# Side-chain substitutions in a nanobody against a DUF1934 protein

The surface covered by this nanobody was a set of β-strands, rich in aliphatic and aromatic side chains and bordered by loops. It belonged to a DUF1934 domain-containing protein from the Terrabacteria group. All structures and effects on binding described here were computed, not measured.

Target sequence: MNEKVRVYIEGIVRDGDDISPITTKAVGVYRNFKGRHIIRYKEPENEENKASINTIKISSGQVEMIKKGENSTHMVFDLSKQTYSSYDTPYGSLNFQINTSRINIEEKVREINIHMEYTLSLNDSHISDNQLIIKVTSN

Starting nanobody: QLQLVESGGGLVQAGGSLRLSCTASGSHVGMGWFRQGPGKEREFVAYIDWSDGSTYYADSVKGRFTISRDNAKNTLYLQMNSLKSEDTAVYYCAALRVSYSLTEVWGKGTRVTVSS

In silico complex, binder last:
Amino acid sequence: MNEKVRVYIEGIVRDGDDISPITTKAVGVYRNFKGRHIIRYKEPENEENKASINTIKISSGQVEMIKKGENSTHMVFDLSKQTYSSYDTPYGSLNFQINTSRINIEEKVREINIHMEYTLSLNDSHISDNQLIIKVTSN
Amino acid sequence: QLQLVESGGGLVQAGGSLRLSCTASGSHVGMGWFRQGPGKEREFVAYIDWSDGSTYYADSVKGRFTISRDNAKNTLYLQMNSLKSEDTAVYYCAALRVSYSLTEVWGKGTRVTVSS
């Protein structure tokens, strides 16, 4: 079933005492496909980013966030294992590690709420401790 | 939120030296310098990976410019030696930030003018 939804994402990055929230508010489309929640939404061009098409896939014990645009990314959050991502940039290649310590998924009648906690590391060096809050609501 | 503040630009004679600084207020995975000369497109100058210190340079500045960092101050430096008139540009600091996506954050730039 294709359904219009509102998507709210808040990324909280902790590096020592510094807390740097980033938010996204968008309208998207929700699907349930083979037992997975799939949300697609567009982010328009702004001062920091070119336009992108984004997908969130939610399944048992795993959340994926896929961005397709000028600089594409694929982040996988998995409670059972460390995940890896390689990203080519104009400056060079990045290979970072994601260690996910919490994925809480609350499914209500007209909303899905996700709270994740994870660490990012690059070349085995700790980068940041992160929280990610995703709220998907329908009318 | 990650912010970048450049400093150190100015007027210098050809053959001279100048050092640029850029302080970041937040986490990132690497920082670099770009420049935009009069009537030209923005071009890459130099980059340093914050995790292992690997450096990369544009061919036009190799041997003359040195990129370096101070991890404790979260500060990027560009030592510019043997400056030429073609080095005249606005120099922009850039940083790569990772959250739930990878994004570039840019400073406002610092002007370097090399007089002949």

Residues are numbered sequentially along each chain, not by an antibody scheme. In the starting model, the binder's third complementarity-determining region (CDR3) lay against the strands, while its framework residues Phe34, Phe44 and Tyr47 gathered around target Tyr91. Each step altered the parent, meaning the best design up to that point.

## Step 1: p.Ser99Gly/p.Thr103Ile

In CDR3, Ser99 made a backbone hydrogen bond to target Tyr118, and Thr103 grazed target Asn49 and Lys67. Carrying glycine and isoleucine there, the nanobody was predicted to bind more weakly than the parent, which was kept. No reliable pose emerged. Glycine may have loosened the loop, or isoleucine may have suited its polar neighbours poorly.

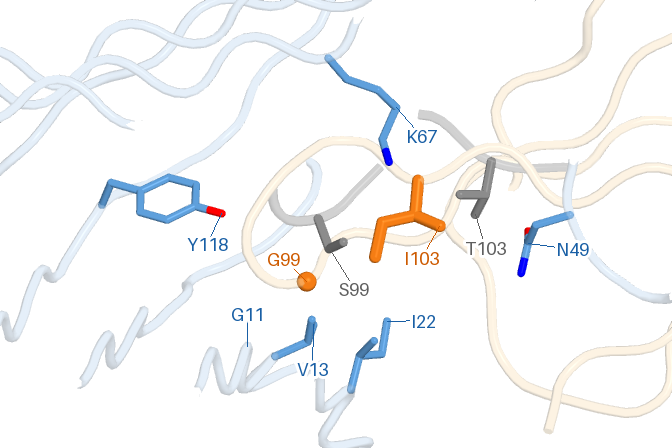
The p.Ser99Gly/p.Thr103Ile sites, with old side chains gray, new ones orange, and target residues, including Asn49, Lys67 and Tyr118, blue. In every panel, a dashed line is a polar contact in that particular model; the text goes by what most predictions agree on, which may be fewer bonds.

## Step 2: p.Val98Leu/p.Tyr100Val

Binder Val98 rested against target Phe96 and Leu120. Binder Tyr100 lay among target Ile9, Gly11, Ile22, Met65 and Leu132 and hydrogen-bonded to Thr24. With both substitutions, predicted engagement was impaired, and the pair was dropped. The complex could not be modelled confidently, but valine plausibly left much of the ring's space empty.

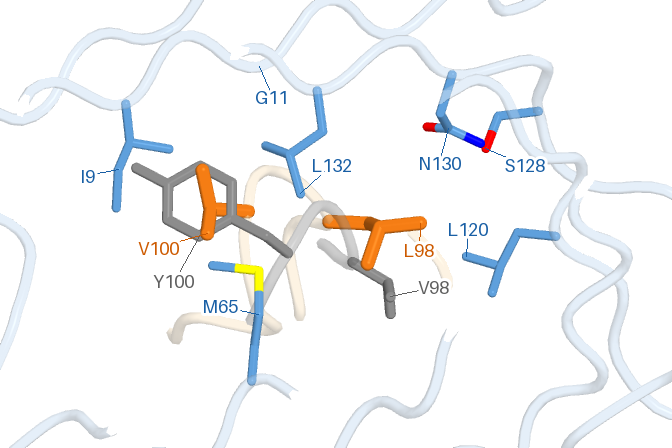
The p.Val98Leu/p.Tyr100Val sites with target Ile9, Met65, Leu120 and Leu132.

## Step 3: p.Tyr47Trp/p.Ser99Pro

Framework Tyr47 touched target Tyr91, and binder Ser99 supplied the backbone bond to target Tyr118. Under these substitutions, computed affinity moved far downward, so the parent stood. The binder's placement became uncertain. Proline restricts the backbone and lacks an amide hydrogen, which could have disrupted that bond, although tryptophan's bulk may also have mattered.

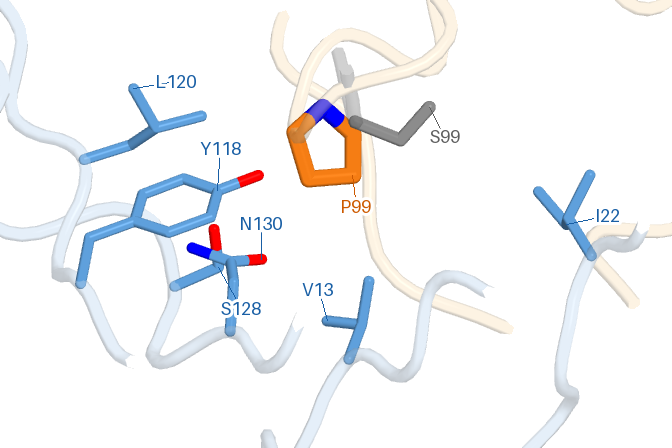
The p.Ser99Pro site with target Val13, Tyr118 and Leu120.

## Step 4: p.Arg97Trp/p.Tyr100Phe

Arg97 of CDR3 leaned on target Ile22, while binder Tyr100 bonded to target Thr24. Carrying tryptophan and phenylalanine, the nanobody was predicted to bind much like the parent, which was retained. Trp97 covered target Val13, Ser20 and Ile22, and binder Ser27 gained a hydrogen bond to target Asp15. Phe100 kept the ring's packing without the Thr24 bond. The ring therefore seemed more important than its hydroxyl, unless the gains concealed a loss.

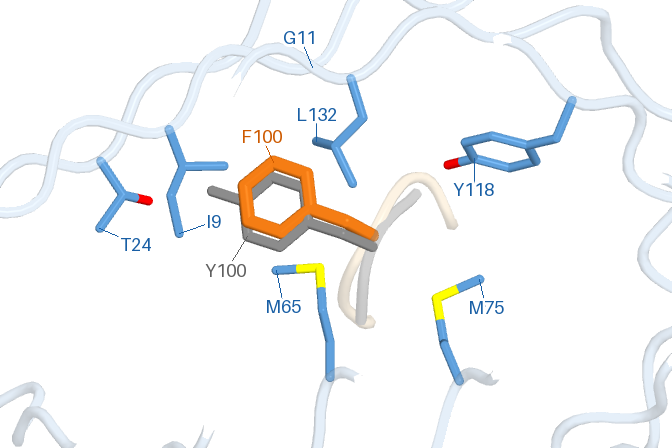
The p.Tyr100Phe site with target Ile9, Thr24, Met65 and Leu132.

## Step 5: p.Tyr56Pro/p.Leu96Phe

Tyr56, just beyond CDR2, had no stable target contact, whereas Leu96 of CDR3 met target Thr89 and Tyr91. When the binder took on both substitutions, modelled engagement was roughly preserved, and neither was adopted. Pro56 also lacked a steady partner, and Phe96 touched only Tyr91, suggesting that a larger hydrophobic group added little there.

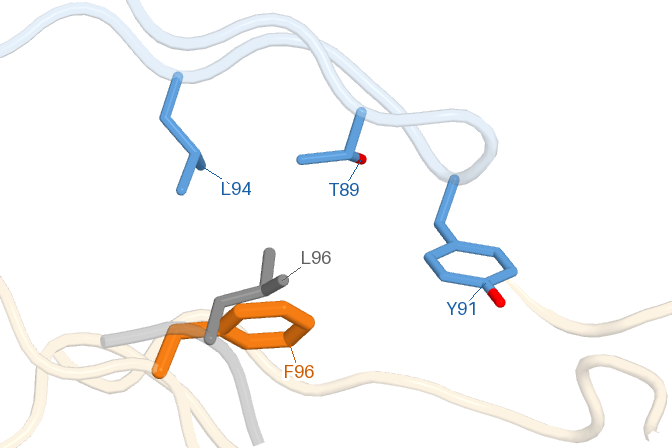
The p.Leu96Phe site with target Thr89, Tyr91 and Leu94.

## Step 6: p.Glu104Val

Late in CDR3, Glu104 only brushed target Glu48, Asn71 and Pro90. Under p.Glu104Val, predicted affinity fell, and the parent remained. No dependable pose was obtained, and such light contacts did not explain the loss. An effect on loop shape was one possibility.

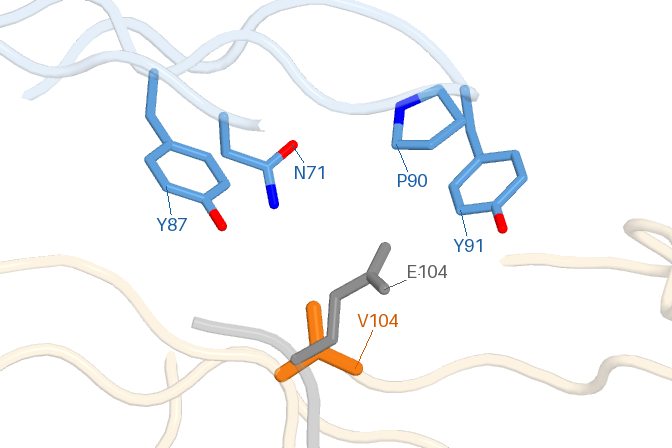
The p.Glu104Val site with target Asn71, Tyr87, Pro90 and Tyr91.

## Step 7: p.Tyr100Thr/p.Leu102Asn

Binder Tyr100 occupied the patch around target Ile9 and Met65, and binder Leu102 lay against target Tyr87. Carrying threonine and asparagine, the nanobody was predicted to be a far weaker binder and was set aside. It could not be placed with confidence. Two smaller, polar side chains probably covered these nonpolar surfaces poorly.

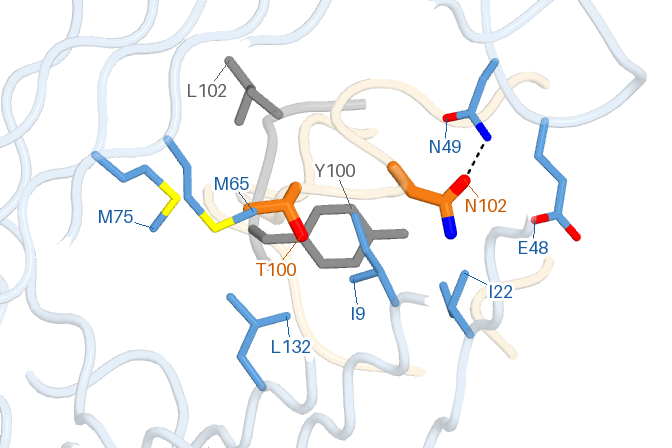
The p.Tyr100Thr/p.Leu102Asn sites with target Ile9, Ile22, Met65 and Met75.

## Step 8: p.Trp50Lys

Trp50 in CDR2 had no consistent partner on the target. When the binder took on lysine, its predicted engagement was enhanced, and this variant became the parent. Lys50 formed a salt bridge with target Asp15, while packing was lost between binder Ser27 and that aspartate and between binder Val29 and target Ile127. The charge pair apparently outweighed both losses.

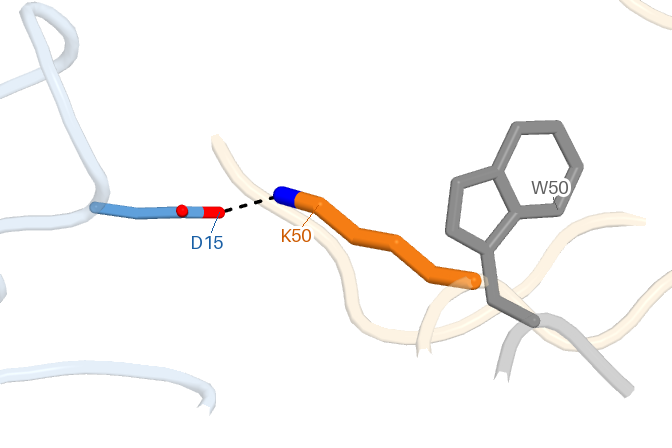
The p.Trp50Lys site with target Asp15.

## Step 9: p.Arg97Lys

Binder Arg97 still lay against target Ile22. Under p.Arg97Lys, computed affinity moved downward, so arginine stayed. Lys97 kept the Ile22 contact and added a salt bridge to target Glu48. These contacts did not account for the decline, a reminder that an extra charge pair need not improve a design.

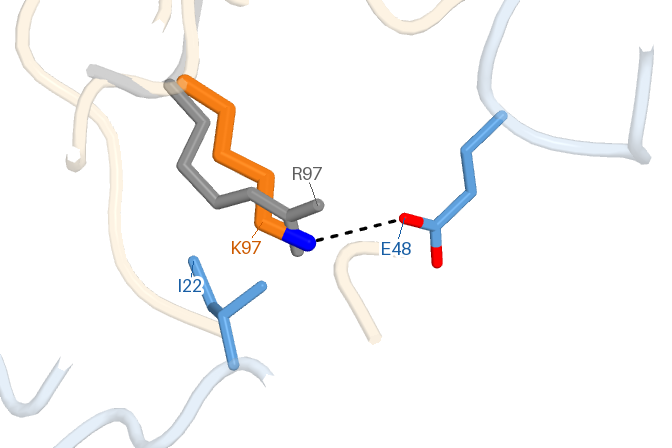
The p.Arg97Lys site with target Ile22 and Glu48.

## Step 10: p.Thr103Ile

Binder Thr103, in marginal contact with target Asn49 and Lys67, was now changed alone. Carrying isoleucine, the nanobody was expected to bind far more weakly than the parent and was discarded. No trustworthy pose resulted. Both residues are β-branched, so the lost hydroxyl or the added nonpolar bulk was the likelier cause. This substitution may also have contributed in step 1.

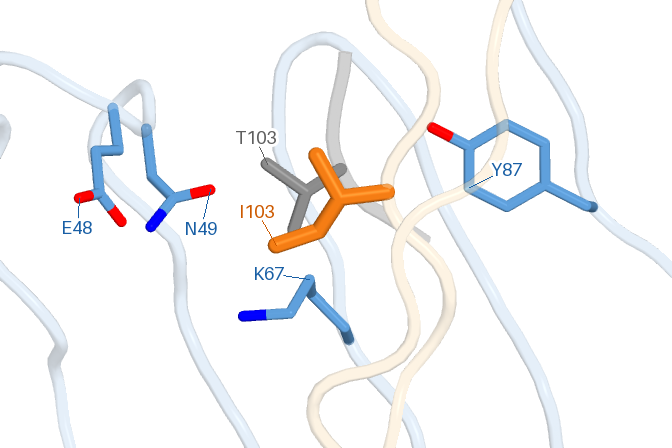
The p.Thr103Ile site with target Glu48, Asn49, Lys67 and Tyr87.

## Step 11: p.Ser101Trp/p.Glu104His

In CDR3, Ser101 skimmed target Lys67, Thr73 and Met75, and Glu104 lightly met target Glu48, Asn71 and Tyr87. With both substitutions, modelled engagement was impaired, and the parent was kept.

Trp101 spread over target Asn54, Met65, Ile66, Lys67 and Thr73, and His104 hydrogen-bonded to target Asn71. Binder Val29 regained target Ile127, and binder Leu102 added a backbone bond to target Tyr87. However, binder Arg97, Val98 and Ser99 lost their respective contacts with target Ile22, Phe96 and Tyr118. The new contacts may have come at the cost of unseating CDR3.

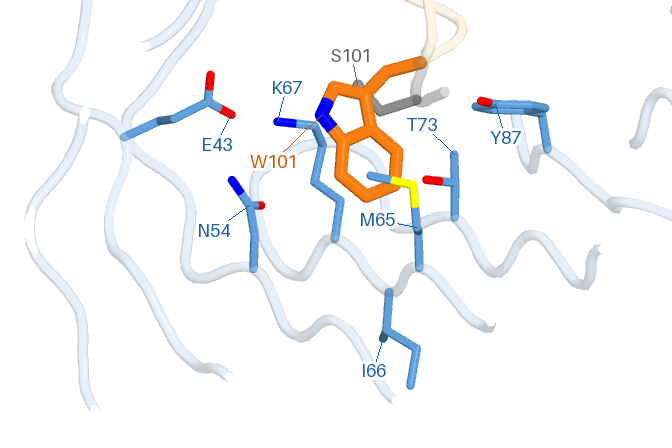
The p.Ser101Trp site with target Asn54, Met65, Lys67 and Thr73.

## Step 12: p.Asp49Leu

Asp49 in CDR2 scarcely reached target Leu122 and Asn123. Under p.Asp49Leu, predicted affinity moved upward, giving a new parent. Leu49 nestled against target Leu94 and Leu122, a nonpolar patch that presumably suited it better than a carboxylate. Binder Val29, Phe44 and Tyr56 gained contacts with target Ile127, Pro90 and Tyr91, respectively, although binder Ser51 lost its packing against Leu122.

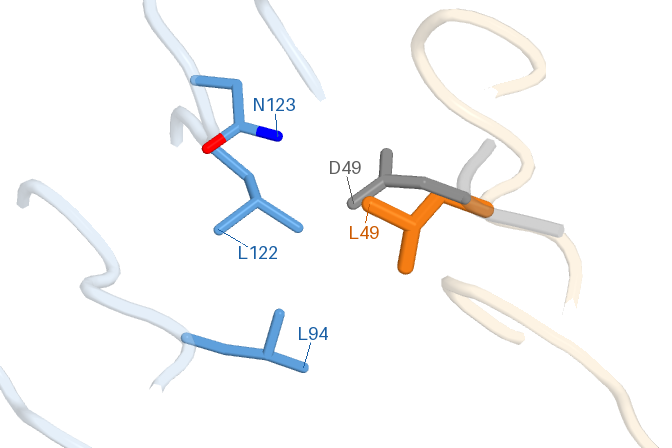
The p.Asp49Leu site with target Leu94, Leu122 and Asn123.

## Step 13: p.Leu49Ile

Binder Leu49 spanned target Leu94 and Leu122. Carrying its isomer isoleucine, the nanobody was predicted to bind about as well as the parent, and leucine stayed. Ile49 touched only Leu122, which suggested that nonpolar contact with that residue provided most of the benefit.

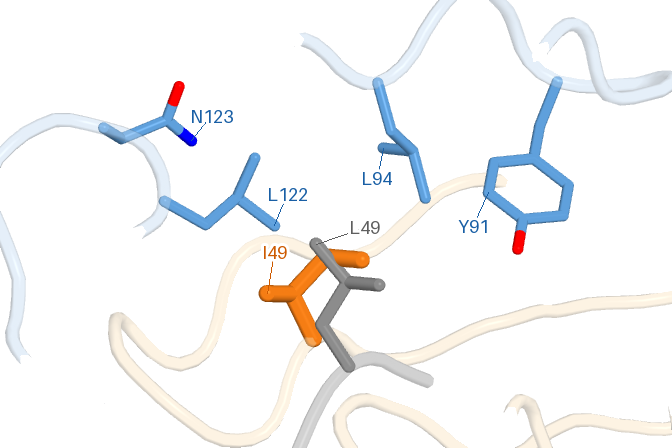
The p.Leu49Ile site with target Tyr91, Leu94 and Leu122.

## Step 14: p.Ser51Val/p.Arg97Tyr

Ser51 in CDR2 grazed target Leu122 and Ser125. In this parent, binder Arg97 touched target Ile22 and formed a salt bridge with Glu48. When the binder took on both substitutions, computed engagement was enhanced, and both were carried forward.

Val51 packed against Leu122 and Ser125, whereas Tyr97 held no stable contact. Binder Tyr100 gained a backbone bond to target Tyr118, and binder Phe34 lost contact with target Pro90. Better coverage of Leu122 offered one explanation, but neither substitution was tested alone.

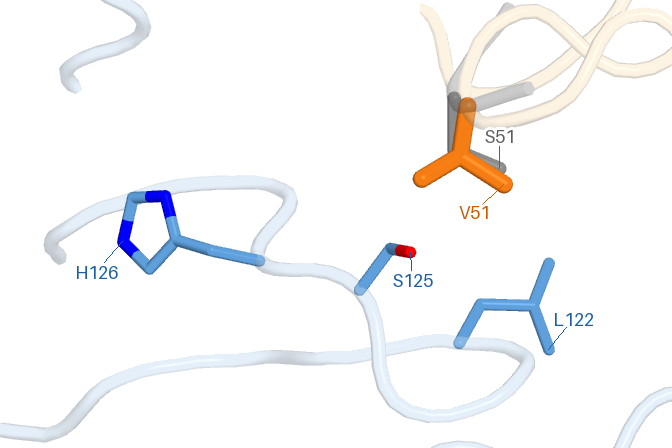
The p.Ser51Val site with target Leu122, Ser125 and His126.

## Step 15: p.Val98Ile/p.Leu102Ile

Binder Val98 contacted target Phe96 and Leu120, and binder Leu102 now met target Thr73, Tyr87 and Phe96. Under the two substitutions, predicted affinity rose, and the variant became the parent. Both isoleucines kept those contacts. Ile98 also reached target Met75, and Ile102 added a backbone hydrogen bond to target Lys67, while binder Tyr100 lost its bond to target Tyr118. Together, the pair probably fitted the strands more closely.

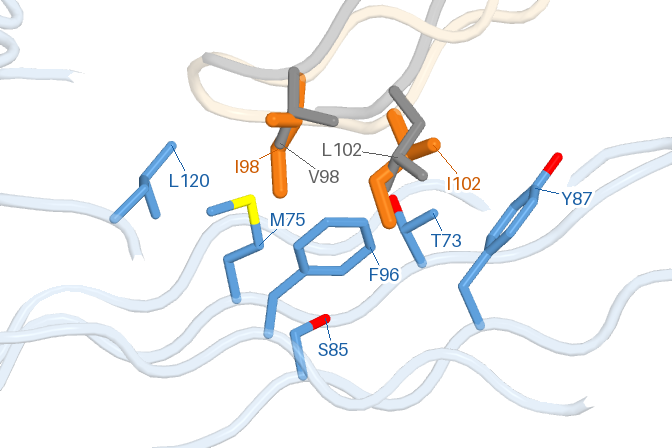
The p.Val98Ile/p.Leu102Ile sites with target Met75, Tyr87, Phe96 and Leu120.

## Step 16: p.Ile98Leu/p.Ile102Met

Between them, binder Ile98 and Ile102 covered target Thr73, Met75, Tyr87, Phe96 and Leu120. Carrying leucine and methionine, the nanobody was predicted to be a weaker binder, so the isoleucines remained. Both positions kept their partners, and Met102 added a backbone bond to target Thr73, leaving the decline unexplained by contacts. β-Branching may have helped hold the loop in shape.

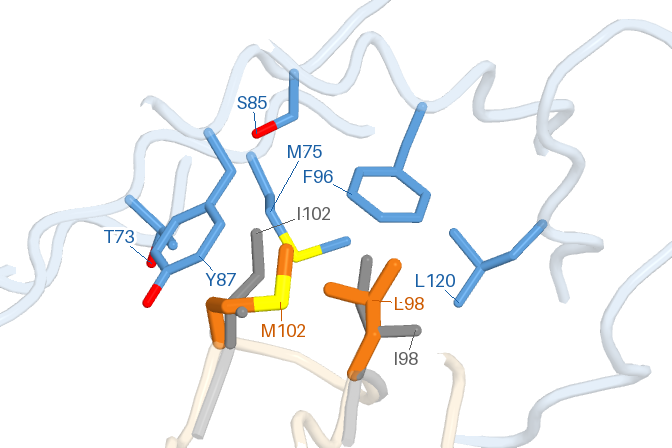
The p.Ile98Leu/p.Ile102Met sites with target Thr73, Met75, Tyr87 and Phe96.

## The resulting design

The best design came from step 15 and carried p.Asp49Leu/p.Trp50Lys/p.Ser51Val/p.Arg97Tyr/p.Val98Ile/p.Leu102Ile. Its interface was modelled confidently, and its predicted binding was far better than that of the starting nanobody.

Final sequence: QLQLVESGGGLVQAGGSLRLSCTASGSHVGMGWFRQGPGKEREFVAYILKVDGSTYYADSVKGRFTISRDNAKNTLYLQMNSLKSEDTAVYYCAALYISYSITEVWGKGTRVTVSS

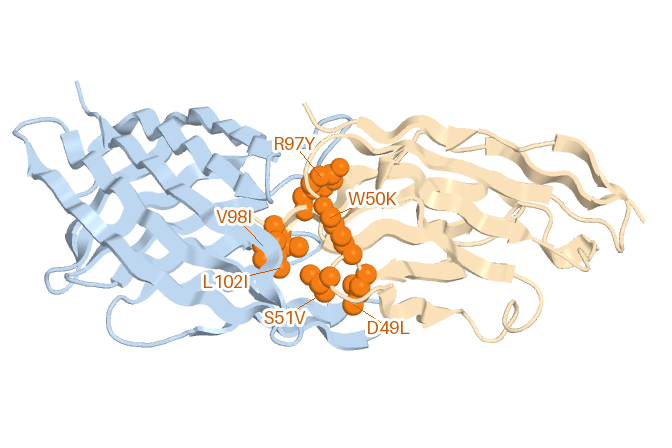
The whole final complex, with the target pale blue, the binder pale orange, and side chains that differ from the start as orange spheres.

## What this target wants from a binder

The predictions favored a CDR3 that laid hydrophobic side chains across the strands: an aromatic ring at binder position 100, against target Ile9, Met65 and Leu132, and isoleucines at binder positions 98 and 102, around target Phe96. In CDR2 they favored leucine or isoleucine at 49 beside target Leu122, lysine at 50 opposite target Asp15, and valine at 51, tested only alongside Tyr97. The best design also kept binder Phe44, Tyr47 and Tyr56 around target Tyr91, and the backbone bond from binder Ser99 to target Tyr118.

The predictions disfavored lysine at binder position 97, isoleucine at 103 and valine at 104, even though the original residues at the last two hardly touched the target. Paired substitutions also argued, less directly, against glycine or proline at 99, small residues at 100, tryptophan at 101, leucine at 98, and asparagine or methionine at 102. Overall, they favored modest aliphatic adjustments over nonpolar patches, with the small and polar residues of CDR3 left in place.